Engineer: The target is an antibiotic biosynthesis monooxygenase from Bacteroidota, possibly a single domain of it: MDIFVKTITENMENKYLLHGRLTAKPGHKEVLADILIQASQLVSTAKGCKLYTVSHDKDDANSVYVTEIWENKDDHDNSLKVEGVRELIMKAMPILDGQPTKGQELEILGGTGI

The starting nanobody, numbered sequentially along its chain, is: QVQLQESGGGVVGPGGSLRLACAFSGRTIGAFAMAWFRQTPGEERDFVAAISWDGDVTSYGDFVEGRFTITRDNAKNTVNLQMNFLKPEDTADYYCAAVKFRTAFFYTTYWGQGTQVTVSS

Analyst: All structures and binding changes here are computational predictions, not experimental observations.

Engineer: What happens with p.Asp56Glu in the binder's CDR2, plus p.Arg102Asp and p.Ala104Pro in CDR3?

Analyst: This candidate outperforms the starting design in silico and becomes the parent sequence. Alanine touches target Ile89, while the proline ring also reaches Ser79, Leu80 and Val85 and may stiffen the loop. That could offset the lost salt bridges from binder positions 56 and 102 to target Arg86 and Glu105, though no mutation is isolated.

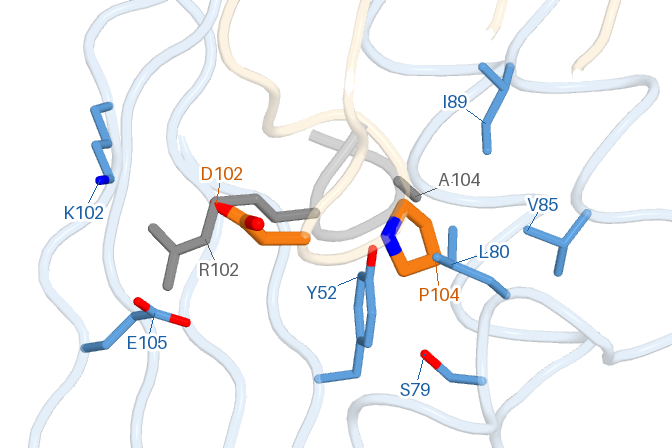
Binder p.Ala104Pro and p.Arg102Asp with target Leu80, Ile89 and Glu105; old side chains are gray, new ones orange and target residues blue. Only one of the repeated predictions is pictured each time, with dashes for its possible hydrogen bonds; some don't hold up in repeat predictions, and the text doesn't count them.

Engineer: How about p.Ile51Val in CDR2 with p.Val99Arg in CDR3?

Analyst: The pair is predicted to bind more tightly and is carried forward. Either residue at 51 only grazes target Met90, and arginine loosens valine's contact with target Met93. Binder Phe101 picks up that methionine and Phe106 gains target Thr101 and Lys102, but other contacts disappear, leaving the cause unclear.

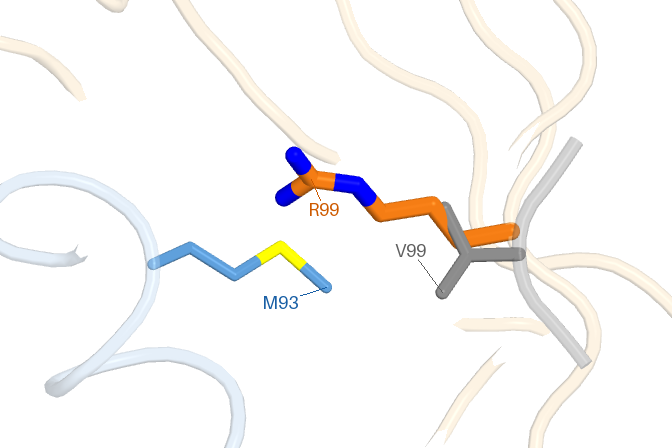
Binder p.Val99Arg with target Met93.

Engineer: What about p.Gly30Asp and p.Ala33Ile in CDR1, with p.Phe101Leu and p.Thr108Phe in CDR3?

Analyst: Together they are expected to enhance affinity, giving a new parent sequence with a shifted pose. Ile33 rests against target Met90 and Met93, and Phe108 also meets Met93, where alanine and threonine made little contact. Leu101 keeps target Leu80 but gives up Ile89 and Met93, and position 30 stays off the interface. Larger nonpolar groups plausibly suit those exposed methionines.

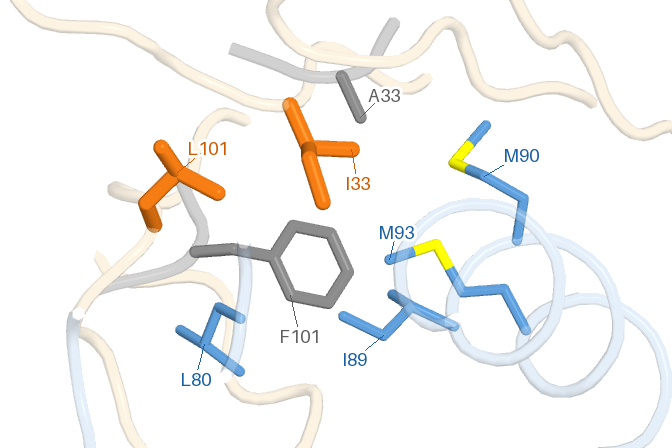
Binder p.Phe101Leu and p.Ala33Ile with target Leu80, Ile89, Met90 and Met93.

Engineer: And p.Val57Ile in CDR2, with p.Asp102Lys, p.Phe106Tyr and p.Phe108Asn in CDR3?

Analyst: That candidate underperforms badly in silico, so the parent sequence stands. The pose moves, and Tyr106 loses phenylalanine's hold on a hydrophobic pocket formed by target Leu22, Leu36, Ile89, Ala92, Leu96 and Pro100. Burying a hydroxyl there may be costly. Asn108 also loses target Met93, while Ile57 keeps valine's partners and Lys102 removes a like-charge pairing with target Asp77.

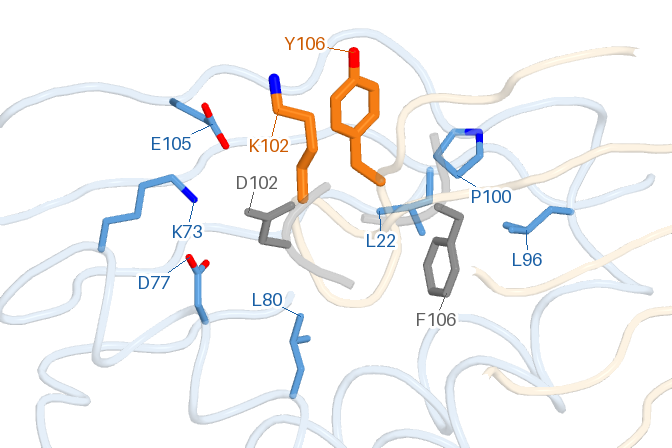
Binder p.Phe106Tyr and p.Asp102Lys with target Leu22, Asp77, Leu96 and Pro100.

Engineer: What do p.Trp53Leu and p.Asp54Leu in CDR2 do alongside p.Leu101Ile?

Analyst: They are predicted to weaken binding and are dropped. Binder Trp53 lies against target Arg86 and Asp54 forms a salt bridge with it, but neither leucine holds a contact. Ile101 moves from target Leu80 to Arg86, though it probably cannot replace an aromatic face and a negative charge.

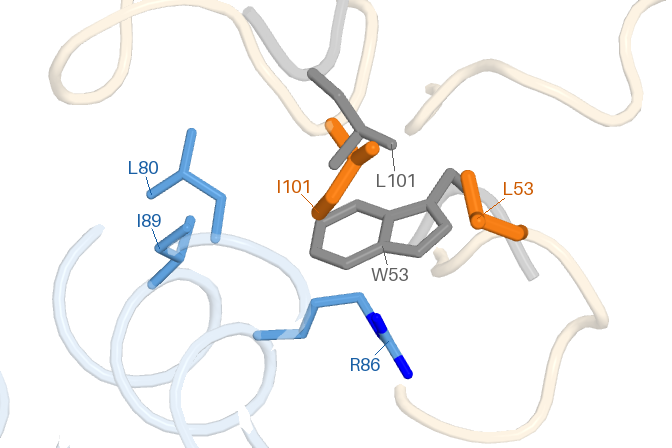
Binder p.Leu101Ile and p.Trp53Leu with target Leu80, Arg86 and Ile89.

Engineer: Suppose we combine p.Val51Ile and p.Val57Leu in CDR2 with p.Thr103Ser in CDR3?

Analyst: This combination is predicted to stabilize the complex and becomes the parent sequence. Leu57 covers target Arg86, Glu87 and Met90 as valine did, the restored Ile51 still skims Met90, and Ser103 makes a faint new contact with target Leu80. Binder Ala50 gains target Met90 and Arg99 gains Ile89, so a subtly better fit is possible.

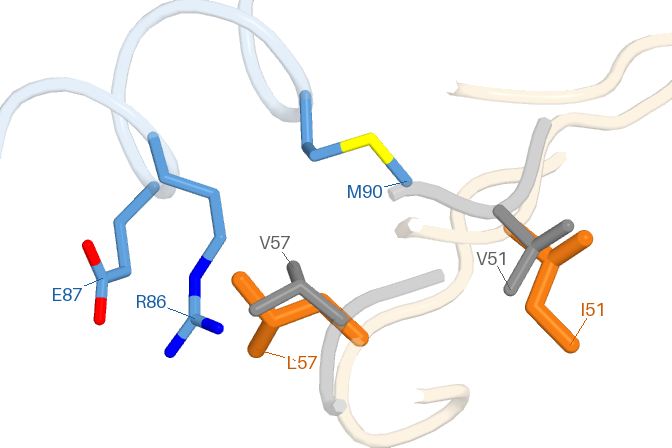
Binder p.Val57Leu and p.Val51Ile with target Arg86, Glu87 and Met90.

Engineer: How do p.Ala50Glu and p.Glu56Asp in CDR2 fare with p.Arg99Tyr?

Analyst: They are expected to reduce affinity sharply and are not kept. Glu50 puts a charge against target Met90 and Met93, where alanine offered Met90 a methyl group. Glu56 bridges to target Arg86 in the current parent sequence, and the shorter aspartate loses that link. Tyr99 trades target Ile89 for Met93. The charge beside nonpolar residues and the missing bridge could both matter.

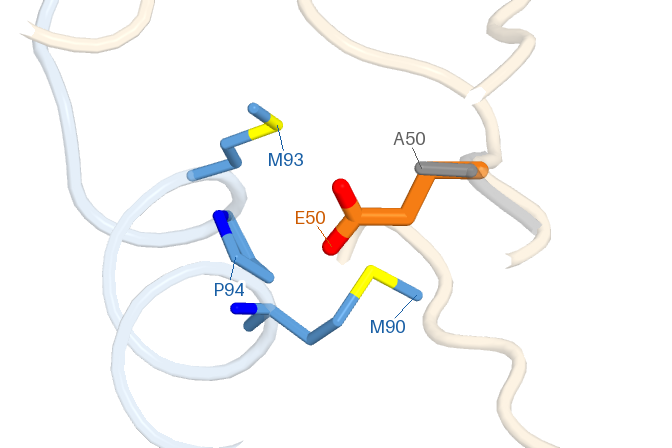
Binder p.Ala50Glu with target Met90, Met93 and Pro94.

Engineer: What follows from p.Glu56Tyr, with p.Pro104His and p.Tyr107Gln in CDR3?

Analyst: Predicted binding is much weaker, and the parent sequence stays. His104 hydrogen-bonds to target Glu105 and Gln107 to the backbone of target Thr101. However, proline's contacts with target Leu18 and Lys102 vanish, as do Tyr107's packing against Thr101 and the bridge from binder 56 to target Arg86. The new hydrogen bonds apparently do not repay those losses.

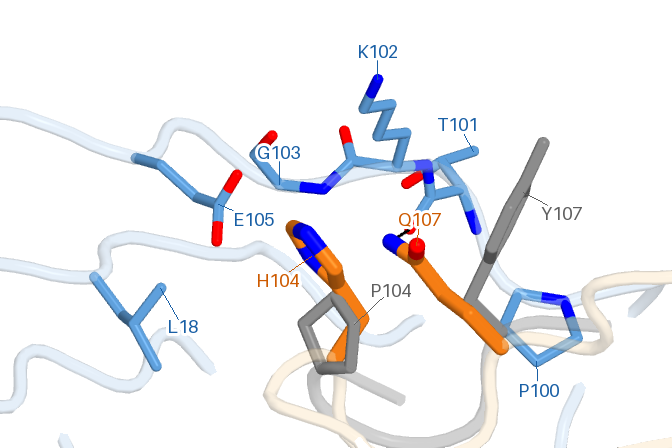
Binder p.Pro104His and p.Tyr107Gln with target Leu18, Thr101, Lys102 and Glu105.

Engineer: And p.Ser52Arg with p.Asp54Leu, both in CDR2?

Analyst: The pair is predicted to destabilize the complex severely and is set aside. Serine merely brushes target Arg86, whereas arginine brings a like charge against it. Leu54 removes a salt bridge to the same residue, and binder Trp53 loses contact too. Repulsion probably replaces attraction here.

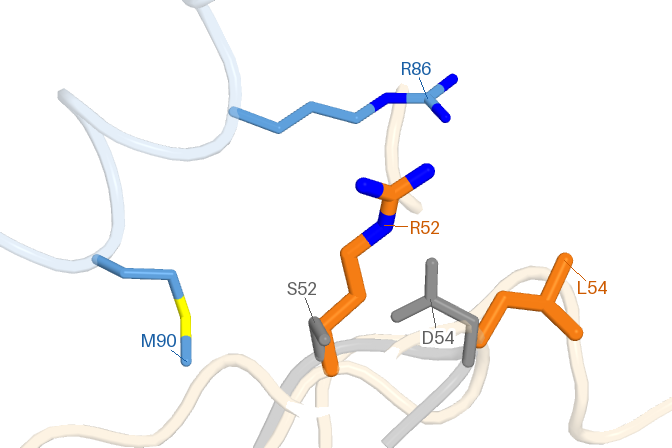
Binder p.Ser52Arg and p.Asp54Leu with target Arg86 and Met90.

Engineer: What about p.Ile51Val, p.Trp53Tyr and p.Arg99Glu?

Analyst: This candidate underperforms in silico and is not adopted. Tyr53 preserves the aromatic contact with target Arg86, and position 51 remains marginal. Glu99 loses arginine's contact with target Ile89, while binder Phe106 slips off target Leu36. CDR3 may sit less well, although the smaller ring at 53 could contribute.

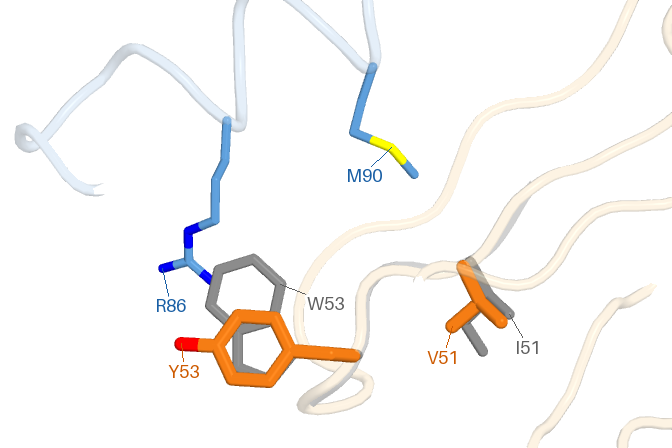
Binder p.Trp53Tyr and p.Ile51Val with target Arg86 and Met90.

Engineer: How does p.Leu57Tyr do with p.Phe105Arg and p.Phe106Ile in CDR3?

Analyst: A large drop in affinity is expected, so none is retained. Binder Phe105 lies across the target's strands at Leu18, His19, Gly20, Leu22 and Val66, and arginine abandons them for Leu80 and a salt bridge with Glu68. Ile106 keeps only target Leu22 and Pro100, and Tyr57 only target Glu87. The bridge seems poor compensation for so much nonpolar contact.

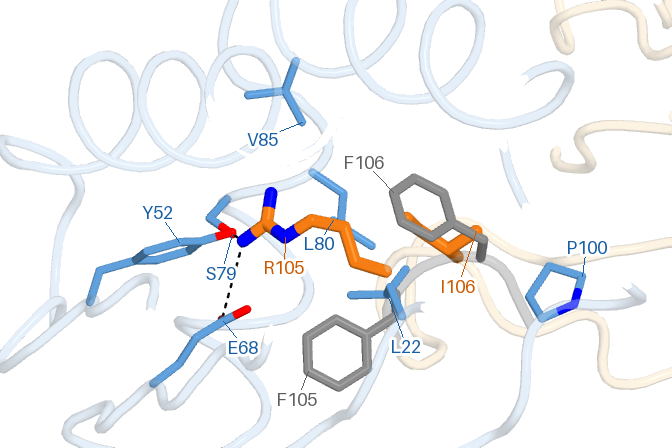
Binder p.Phe105Arg and p.Phe106Ile with target Leu22, Glu68, Leu80 and Pro100.

Engineer: And p.Asp54Tyr with p.Phe106Leu?

Analyst: The candidate is predicted to bind more weakly, leaving the parent sequence unchanged. Leu106 keeps much of the pocket and adds target Met93, but no longer reaches Leu22 or Leu36. Tyr54 forfeits the bridge to target Arg86. Incomplete pocket filling, the lost charge or both may be responsible.

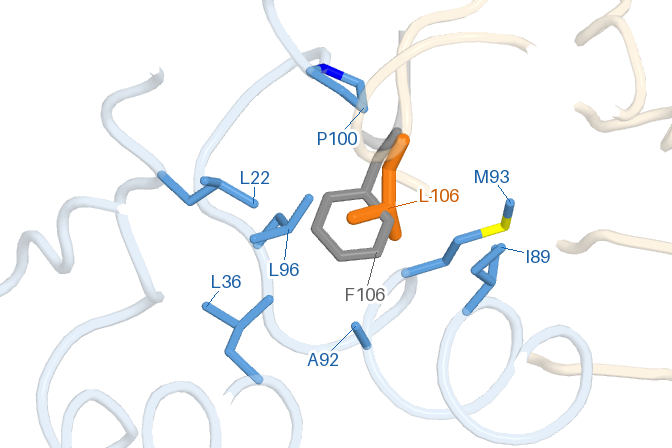
Binder p.Phe106Leu with target Leu22, Leu36, Ile89, Met93 and Leu96.

Engineer: What happens with p.Ile33Pro in CDR1, plus p.Tyr107Asp and p.Phe108Tyr?

Analyst: They underperform by a wide margin in silico and are discarded. Pro33 loses isoleucine's contacts with target Met90 and Met93. Asp107 keeps target Lys102 but loses Thr101, and Tyr108 keeps target Met93 but loses Pro100. Thinner packing at several sites is a likely explanation.

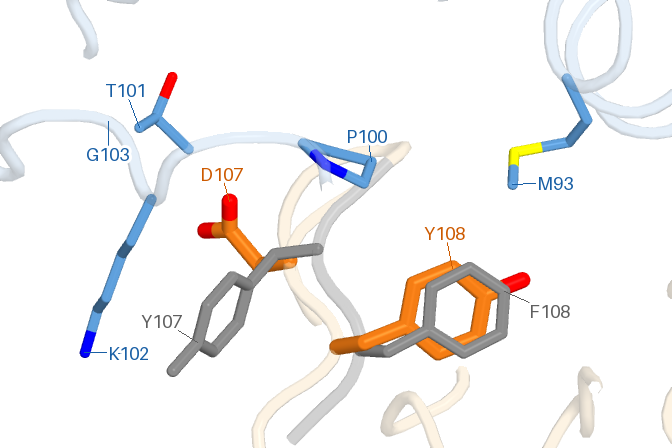
Binder p.Tyr107Asp and p.Phe108Tyr with target Met93, Pro100, Thr101 and Lys102.

Engineer: What of p.Asp54Asn and p.Ser59Leu in CDR2, with p.Phe108His?

Analyst: These are predicted to destabilize the complex greatly and are left behind. The model cannot place this binder reliably, so its contacts are unknown. On chemistry alone, asparagine lacks the charge that pairs with target Arg86, and leucine lacks serine's hydroxyl for bonding to the backbone of target Met90. Histidine is also more polar than the phenylalanine touching target Met93 and Pro100.

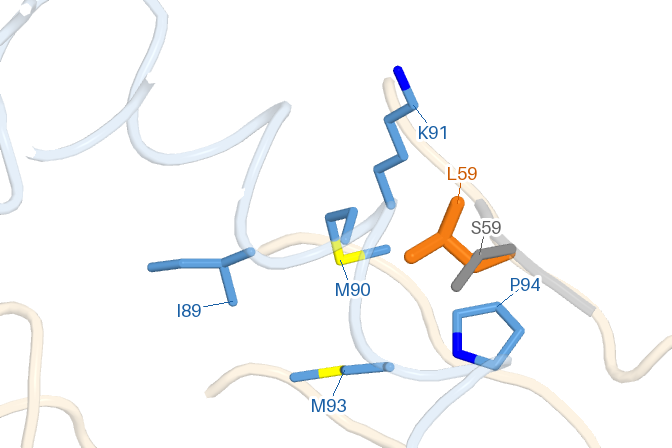
Binder p.Ser59Leu, overlaid on the parent sequence's pose, with target Met90, Met93 and Pro94.

Engineer: How about p.Ala50Ser and p.Ile51Thr in CDR2, with p.Pro104Gly and p.Phe106Val?

Analyst: The set is expected to reduce affinity substantially and is not carried forward. Positions 50 and 51 meet target Met90 much as before. Gly104 loses target Leu18 and Lys102, Val106 retains only target Leu96 and Pro100, and binder Phe105 slides off target Leu18 and His19. A looser loop and an underfilled pocket would account for this.

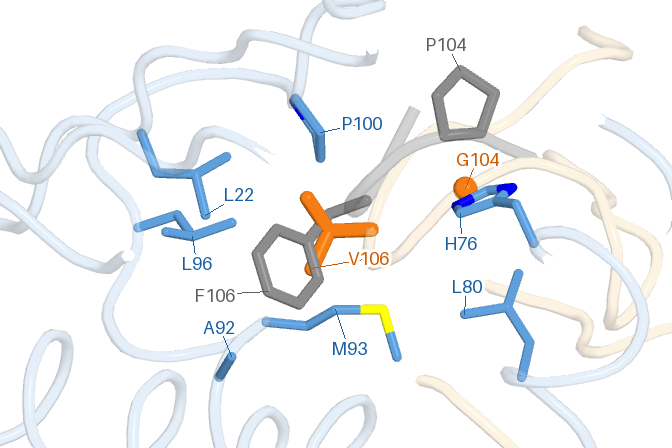
Binder p.Phe106Val and p.Pro104Gly with target Leu22, Leu80, Leu96 and Pro100.

Engineer: And p.Asp54Glu and p.Leu57Glu, together with p.Phe105Met?

Analyst: Binding is predicted to be far weaker, so the parent sequence holds. Glu54 preserves the bridge to target Arg86, but Glu57 loses leucine's contact with that arginine and sits near the like-charged target Glu87. Met105 keeps most of the strand contacts, exchanging target His19 for Lys102. Repulsion is a plausible cause, though methionine may also fit less snugly than a flat ring.

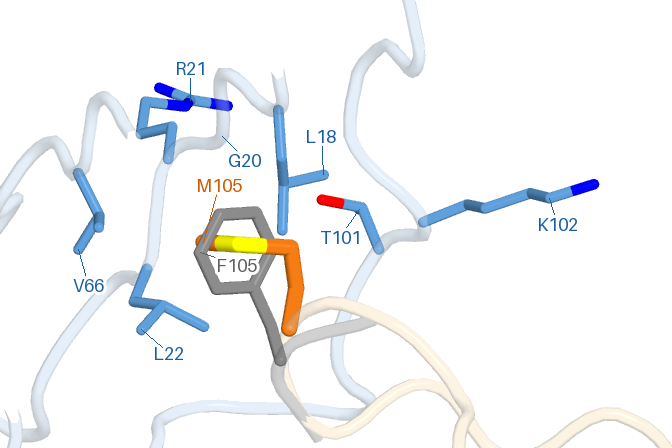
Binder p.Phe105Met with target Leu18, Gly20, Leu22, Val66 and Lys102.

Engineer: What about p.Ala31Ile in CDR1, p.Ser52Thr in CDR2, and p.Arg99Gln and p.Asp102Gly in CDR3?

Analyst: This candidate underperforms in silico and is not kept. Position 31 stays clear of the target, Thr52 makes firmer contact with target Met90, and Gly102 removes the like charge beside target Asp77. However, Gln99 loosens the contact with target Ile89, and binder Ile33 loses both methionines, which may outweigh those changes.

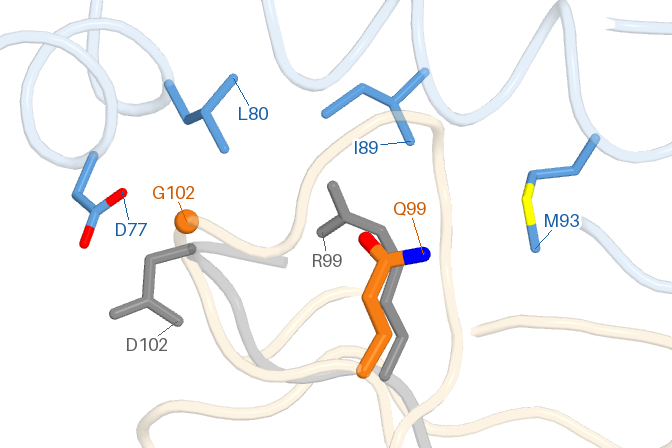
Binder p.Asp102Gly and p.Arg99Gln with target Asp77, Leu80, Ile89 and Met93.

Engineer: Which design comes out best overall?

Analyst: The parent sequence formed by adding p.Val51Ile, p.Val57Leu and p.Thr103Ser far outperforms the start in silico, with a confidently modelled interface. It also carries Asp30, Ile33, Glu56, Arg99, Leu101, Asp102, Pro104 and Phe108: QVQLQESGGGVVGPGGSLRLACAFSGRTIDAFIMAWFRQTPGEERDFVAAISWDGELTSYGDFVEGRFTITRDNAKNTVNLQMNFLKPEDTADYYCAARKLDSPFFYFTYWGQGTQVTVSS

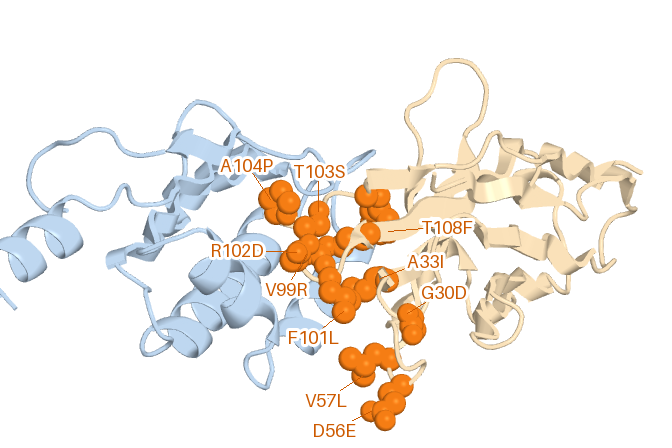
The final complex, with the target pale blue, the binder pale orange and side chains that differ from the start as orange spheres.

Engineer: So what does this target want from a binder?

Analyst: The predictions favor a hydrophobic CDR3, with Phe105 across the target's strands around Leu18 and Val66, and Phe106 filling the pocket lined by target Leu22, Leu36, Ile89 and Leu96. Binder Pro104 and Tyr107 flank them, both touching target Lys102. Target Met90 and Met93 suit nonpolar partners, supplied by binder Ile33, Phe47, Ala50, Leu57 and Phe108, while Ser59 hydrogen-bonds to the Met90 backbone. Target Arg86 suits an aromatic ring at binder 53 and acids at 54 and 56.

The predictions disfavor smaller or more polar replacements for binder Phe105, Phe106 and Phe108, charge against the target's methionines, a positive group beside target Arg86 and an acid beside target Glu87. New polar bonds that cost packing also fare poorly. Because every candidate combines mutations, these preferences are inferred from patterns rather than isolated effects.